The target is glycine cleavage system H protein: MSIKFSEDHEWVEPKGDDMVVIGITDFAQEQLGDLVYVELPEAGDECSRGENISVIESVKAASDLVAPVSGTIVEVNGRLEDEPELVTEDSMGEGWFIKVKLSSPEELDDLMDESAYKNFIEE

The starting design is a 65-residue minibinder: SRRRRRRRRRRRRRRKIRRVRRKIRKYEAELKRLEKSGKDNEREIRRVRRIIEILEIVLARLEAQ

Modelled complex:
Amino acid sequence: MSIKFSEDHEWVEPKGDDMVVIGITDFAQEQLGDLVYVELPEAGDECSRGENISVIESVKAASDLVAPVSGTIVEVNGRLEDEPELVTEDSMGEGWFIKVKLSSPEELDDLMDESAYKNFIEE
Amino acid sequence: SRRRRRRRRRRRRRRKIRRVRRKIRKYEAELKRLEKSGKDNEREIRRVRRIIEILEIVLARLEAQ
């Protein structure tokens, strides 16, 4: 299954076994500018689609990571708490935020594919 | 239990505070190094000062919880 995108500018990469990796898109990172502080949830925390699950402080603004899907957070990228610049440098790779074991895998069908997302951000 | 959940939240908050304070110390040390270097670091000095300012705001927020 290919990478998916939310209207809140999160990317969601399926990894099999109802596991996904989640972060913010290059578009979101560019809008925020340099990141200063990232507050992550903890492994074992539950998330529900639409819930604010992480706080992002940048030189321009504060924002939230909004859960694009529901599940159990199984891993967080602890590097972001010490090196938030990873998001600026590689938002869709090393700058990933969380890994989630999905409780409602069908929610992926409500997300945009890459083509739809590209059209969405050009509006 | 309610008591157990309150203890977990307090520990999480304390860990976040310690982490932010450590970051402030790191950037304060960086600022001192930049100011002593004798190089034209004005832009980088302003950037580091802004970062410290933001972290101080985050710290105040965490301490008020």

The site is largely acidic. The binder's first helix lays basic side chains along the target's Glu39, Glu42, Asp45, Glu81 and Asp82. Its second helix covers the target's Val36 and Tyr37 with nonpolar residues, flanked by salt bridges to Asp34 and Glu57. All structures and outcomes here come from calculation, and no affinity has been measured. The starting design serves as the current lead until a candidate displaces it.

The first candidate changes the binder's lysine 23 to arginine, arginine 50 to glutamine, isoleucine 54 to valine and arginine 61 to tyrosine. Lys23 hydrogen-bonds to the target backbone at Glu81 and Asp82, while Arg50 grazes Val59, Ile54 rests on Val36 and Arg61 pairs with Glu57. Predicted affinity decreases. The candidate cannot be placed reliably, and although losing the Glu57 salt bridge may matter, no mutation can be singled out.

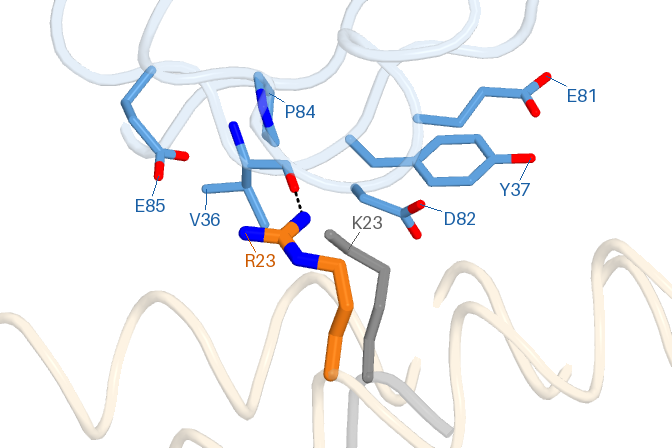
Lysine 23 to arginine near the target's Glu81 and Asp82, with the old side chain gray, the new one orange and target residues blue. Here and below, any dashes link polar atoms that lie close in one sampled model; only those that persist from model to model count as bonds in the text.

Next comes arginine 50 to methionine, in the second helix, where the arginine only brushes the target's Val59. Predicted affinity is essentially unchanged, and the lead stays. Methionine does settle against Val59, but this nonpolar contact apparently offers no net advantage.

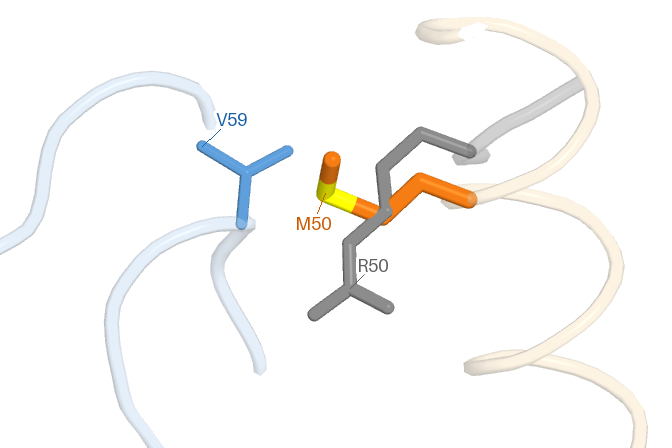
Arginine 50 to methionine beside the target's Val59.

Another candidate pairs lysine 16 to glutamate with valine 58 to tryptophan. Lys16 forms a salt bridge with the target's Glu39, and Val58 sits against Tyr37 and Glu57. The calculation strongly disfavors the pair and finds no dependable binding mode. Charge reversal and added bulk are both plausible causes.

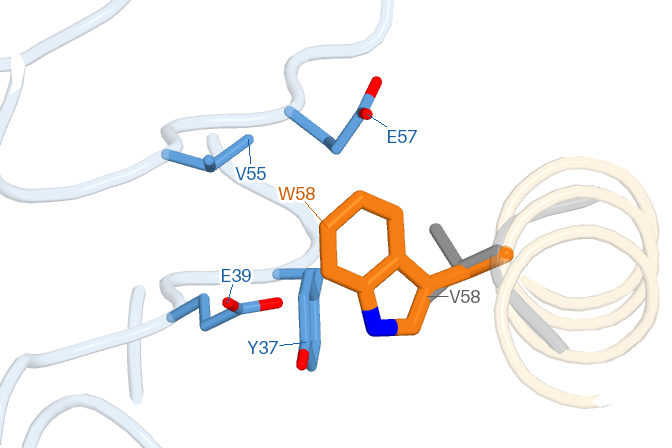
Valine 58 to tryptophan near the target's Tyr37 and Glu57, overlaid on the lead's pose.

Lysine 16 to glutamate then appears alone, again replacing the partner of the target's Glu39. Predicted affinity falls sharply, and the placement is again uncertain. This mutation therefore suffices without the tryptophan, probably because it turns an attraction into repulsion between carboxylates.

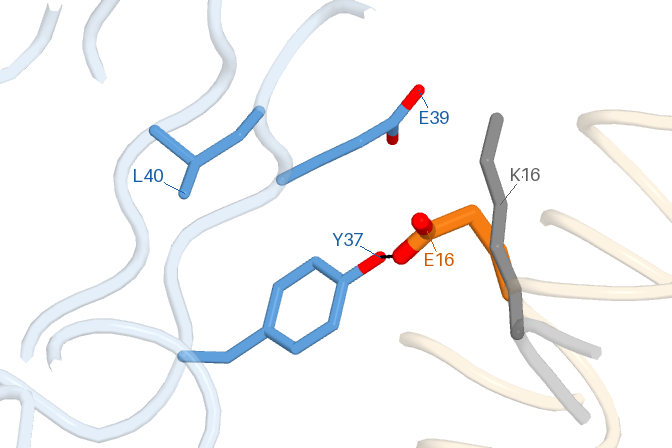
Lysine 16 to glutamate near the target's Glu39 and Leu40.

At the same first-helix position facing Glu39, the next mutation is lysine 16 to arginine. Predicted affinity rises sharply, making this the current lead. Arg16 keeps the salt bridge and adds a hydrogen bond to the backbone of the target's Leu40. Elsewhere, the binder's Arg15 gains a salt bridge to Glu81, and Arg61 one to Glu39. Arginine's broad guanidinium group likely helps by serving a carboxylate and a backbone carbonyl at once.

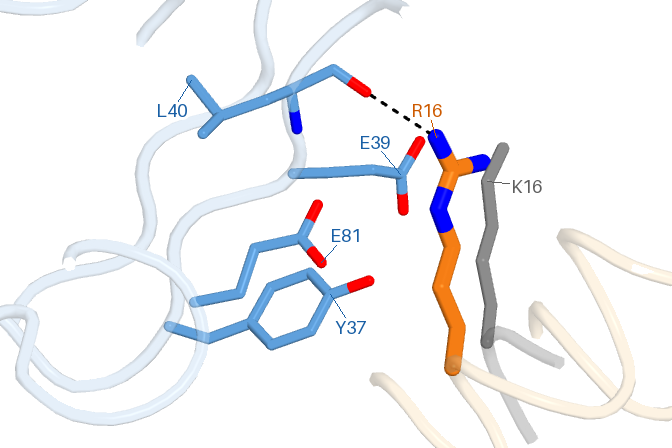
Lysine 16 to arginine near the target's Glu39 and Leu40.

On this background come arginine 19 to glutamine and leucine 62 to tyrosine. Arg19 has a salt bridge to the target's Glu81, while Leu62 scarcely reaches Tyr37 and Glu39. The pair is predicted to boost binding and is carried forward. Gln19 hydrogen-bonds to Glu81, and Tyr62 both lies against and hydrogen-bonds to Tyr37 and Glu39. The binder's Lys23 now touches Tyr37 but loses its bond to Asp82, and Arg61 releases Glu39. Tyrosine's reach and hydroxyl offer a plausible explanation, though neither mutation is tested alone.

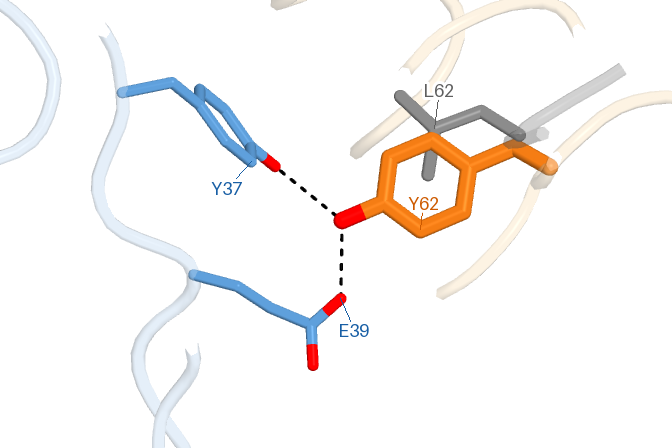
Leucine 62 to tyrosine beside the target's Tyr37 and Glu39.

The following candidate combines arginine 14 to methionine, arginine 47 to tyrosine, isoleucine 54 to valine and isoleucine 57 to glycine. In the lead, Arg47 only skims the target's Asp34, Ile54 touches Val36 and Val59, and the other two have no lasting target contact. Predicted affinity increases, and all four enter the current lead. Tyr47 hydrogen-bonds to Asp34 and rests against it and Val59. The smaller Val54 keeps only Val36, while the binder's Arg50 comes to lie on Val59. Met14 and Gly57 stay clear of the target. Better coverage of these target loops may explain the gain, but the credit belongs to the set.

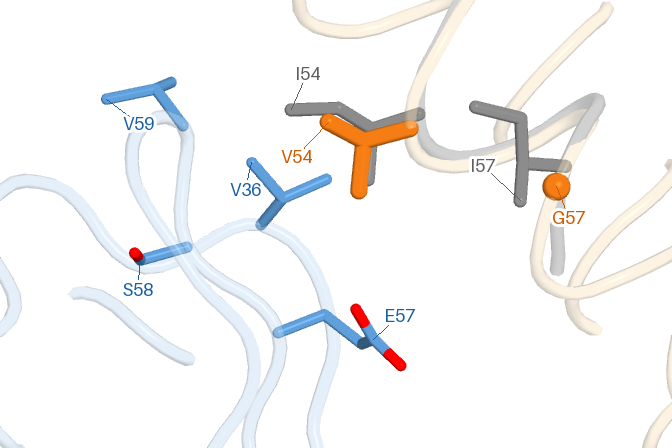
Isoleucine 54 to valine and isoleucine 57 to glycine near the target's Val36 and Val59.

Valine 58 to methionine and arginine 61 to histidine alter the binder's contacts with Tyr37 and Glu57, including Arg61's salt bridge to the latter. Predicted affinity falls steeply. Met58 touches the same residues as valine did, but His61 holds no target contact. Tyr62 also loses its hydrogen bond to Tyr37, and Arg50 leaves Val59. Histidine is probably too short and too weakly charged to replace arginine, and the longer methionine may disturb its neighbors.

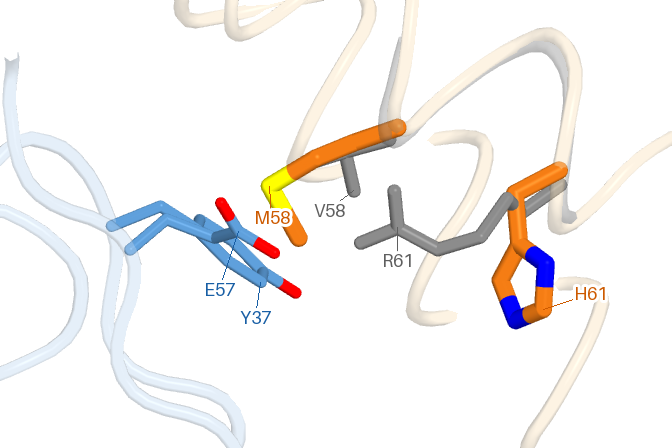
Valine 58 to methionine and arginine 61 to histidine near the target's Tyr37 and Glu57.

Next are glutamine 19 to glutamate, lysine 23 to leucine, lysine 36 to alanine and lysine 39 to alanine. Gln19 lies against the target's Glu81 and Lys23 against Tyr37, while the binder's Lys36 and Lys39 make no regular contact. The set is predicted to diminish binding greatly, and its position on the target is unresolved. Every mutation makes the binder less positive, which may suit this acidic surface poorly.

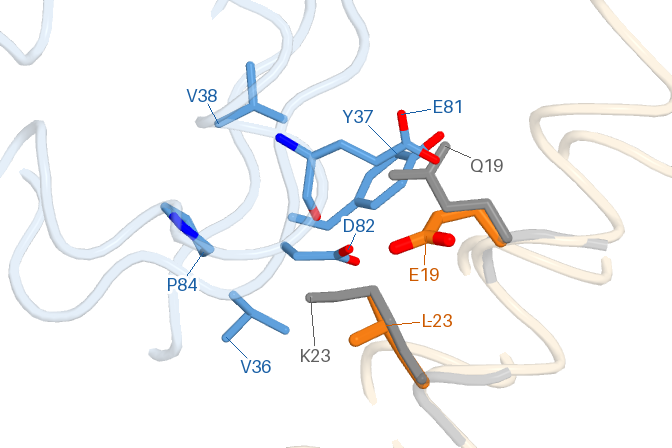
Lysine 23 to leucine and glutamine 19 to glutamate near the target's Tyr37, Glu81 and Asp82, overlaid on the lead's pose.

Lysine 23 to leucine recurs with glutamine 19 to asparagine, leucine 55 to methionine and tyrosine 62 to glutamate. The old residues touch, respectively, the target's Tyr37, Glu81, Val36, and Tyr37 with Glu39. Predicted affinity decreases greatly, with no trustworthy arrangement of the complex. Among several possible causes, Glu62 would replace a ring and hydroxyl with negative charge beside Glu39.

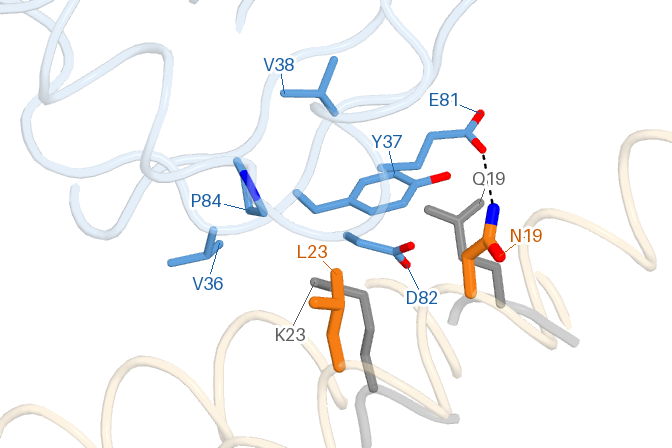
Lysine 23 to leucine and glutamine 19 to asparagine near the target's Tyr37, Glu81 and Asp82.

Another candidate takes arginine 12 to glutamate, valine 20 to leucine, leucine 55 to threonine and valine 58 to threonine. Arg12 bridges the target's Glu42 and Asp45, while the other three cover Val36 and Tyr37, with Val58 also touching Glu57. The calculation heavily disfavors it and cannot settle on a pose. Both the reversed charge and the polar hydroxyls on a nonpolar face could contribute.

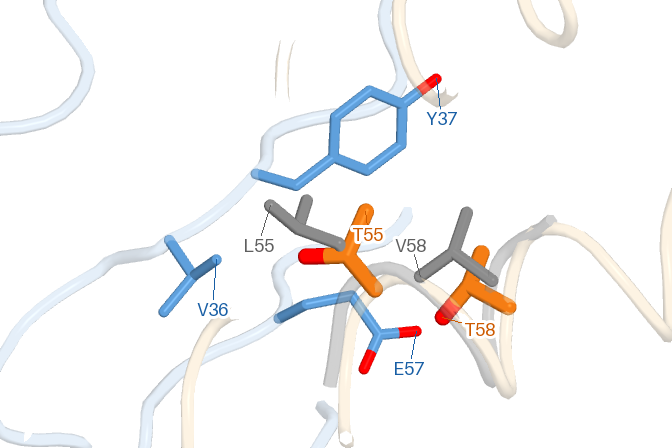
Valine 58 to threonine and leucine 55 to threonine near the target's Val36, Tyr37 and Glu57, overlaid on the lead's pose.

Then come arginine 15 to asparagine, glutamine 19 to tryptophan, valine 58 to phenylalanine and tyrosine 62 to isoleucine. Arg15 pairs with the target's Glu42 and Glu81, Gln19 touches Glu81, and Val58 and Tyr62 meet Tyr37 and nearby glutamates. Predicted affinity falls a long way, leaving no credible pose. The candidate gives up charged and hydrogen-bonding groups while adding large rings, and either could be responsible.

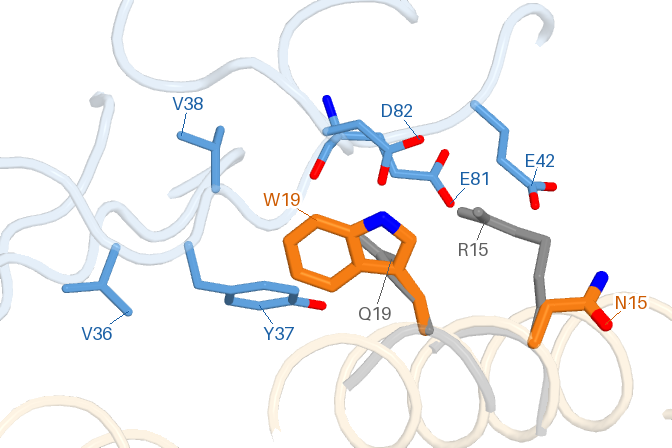
Glutamine 19 to tryptophan and arginine 15 to asparagine near the target's Glu42 and Glu81, overlaid on the lead's pose.

Glutamine 19 to glutamate returns with isoleucine 51 to valine, at positions touching the target's Glu81 and Val36 respectively. Predicted affinity holds about steady, and the lead is retained. Val51 still reaches Val36, while Glu19 sits near the like charges of Glu81 and Asp82. The contacts do not explain this tolerance, but it suggests that Glu19 alone did not cause the earlier drop.

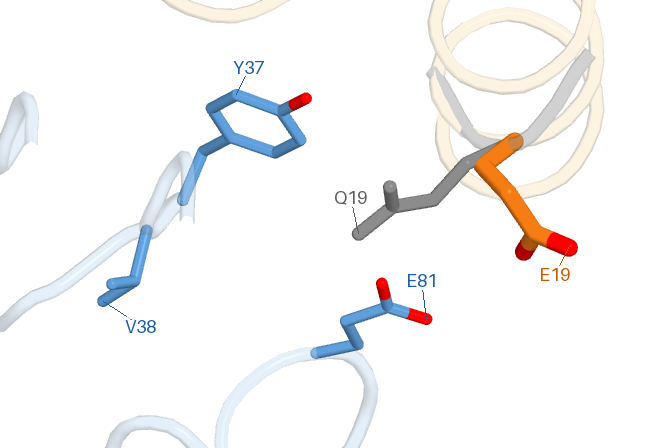
Glutamine 19 to glutamate near the target's Tyr37 and Glu81.

Glutamine 19 to arginine and lysine 23 to methionine replace the residues lying against the target's Glu81 and Tyr37. The pair is predicted to diminish binding severely, and no reliable complex emerges. Earlier leads accommodated Arg19, so suspicion falls on losing Lys23, whose amine may be useful near Glu81 and Asp82.

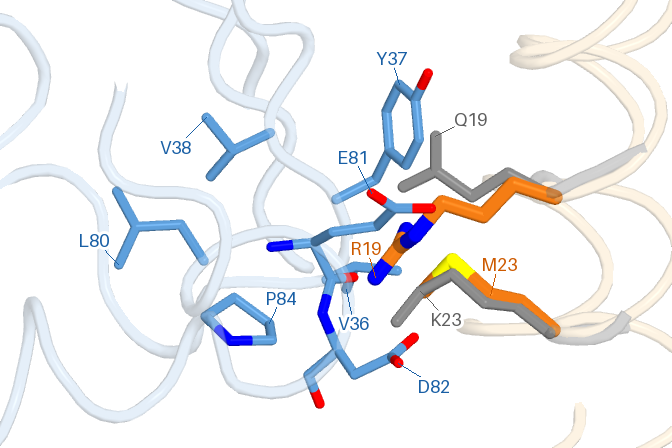
Glutamine 19 to arginine and lysine 23 to methionine near the target's Tyr37, Glu81 and Asp82, overlaid on the lead's pose.

The next candidate carries arginine 16 to histidine, lysine 23 to leucine, lysine 32 to arginine and serine 37 to alanine. Arg16 holds the target's Glu39 and Leu40, Lys23 touches Tyr37, and the other two have no persistent target contact. Predicted affinity decreases sharply, and the binder's placement is doubtful. Losing two basic interface residues is the likeliest explanation.

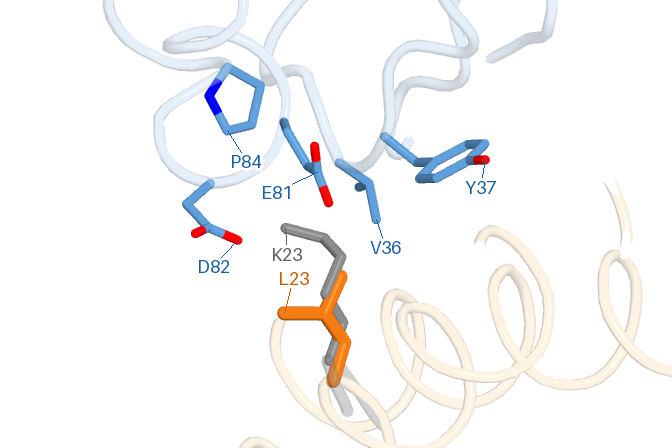
Lysine 23 to leucine near the target's Tyr37, Glu81 and Asp82, overlaid on the lead's pose.

Arginine 12 to glutamine, arginine 22 to lysine, arginine 50 to tyrosine and isoleucine 51 to leucine follow together. Arg12 pairs with the target's Glu42 and Asp45, Arg22 grazes Asp82, Arg50 lies on Val59 and hydrogen-bonds to its backbone, and Ile51 touches Val36. The calculation disfavors the combination. Gln12 has no salt bridges, Lys22 remains marginal, Tyr50 touches Val59 without the hydrogen bond, and Leu51 makes only glancing contact. The binder's Arg15 also loses Glu42, and Arg16 loses Leu40. New contacts from Lys23 and Val54 apparently do not compensate.

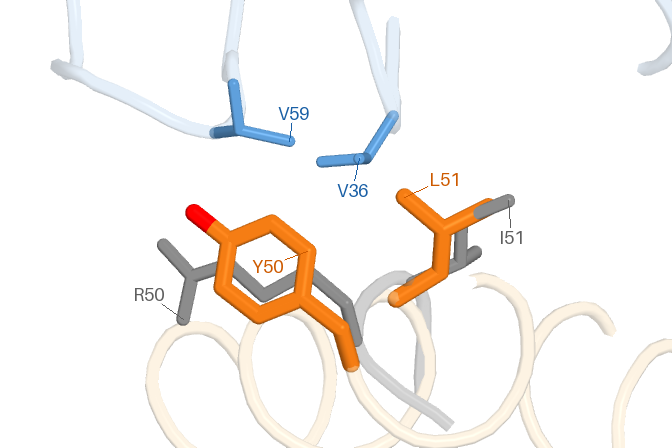
Arginine 50 to tyrosine and isoleucine 51 to leucine near the target's Val36 and Val59, with the lead overlaid on the candidate's pose.

Arginine 16 to valine replaces the side chain that engages the target's Glu39 and the Leu40 backbone. Predicted affinity falls markedly. Val16 merely brushes Tyr37. The binder's Arg12 trades Glu42 and Asp45 for Glu81, and Arg15 loses Glu42, suggesting that a long, basic residue at 16 helps hold this stretch of helix in place.

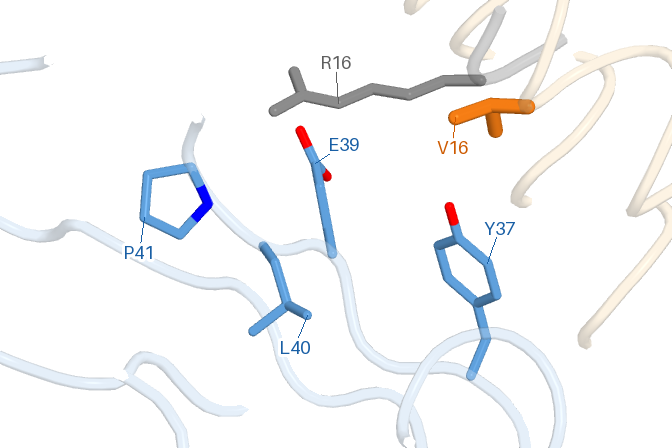
Arginine 16 to valine near the target's Tyr37, Glu39 and Leu40.

The best design overall carries Met14, Arg16, Gln19, Tyr47, Val54, Gly57 and Tyr62, and its predicted affinity is far above that of the start: SRRRRRRRRRRRRMRRIRQVRRKIRKYEAELKRLEKSGKDNEREIRYVRRIIEVLEGVLARYEAQ

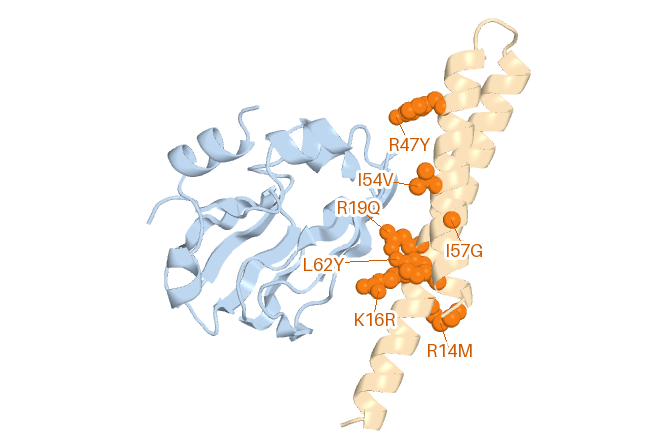
The final complex, with the target pale blue, the binder pale orange and side chains that differ from the start shown as orange spheres.

Against this target, the predictions favor a basic first helix. The clearest preference is arginine at binder position 16, reaching the target's Glu39 and Leu40 backbone; lysine does less well, and glutamate or valine far worse. Arg12 and Arg15 supply salt bridges to Glu42, Asp45 and Glu81, while position 19 is more forgiving. Lys23 seems worth keeping, since every candidate replacing it is disfavored, though always alongside other mutations.

The favored designs cover the target's Val36 and Tyr37 with aliphatic side chains at binder positions 20, 51, 54, 55 and 58. Around these, Tyr47 and Tyr62 combine ring contact with hydrogen bonds, Arg50 meets Val59 and Arg61 pairs with Glu57, although the evidence here comes mostly from combined mutations. The predictions argue against removing or reversing the charges facing Glu39, Glu42 and Glu57 and, more tentatively, against larger or polar replacements for Val58.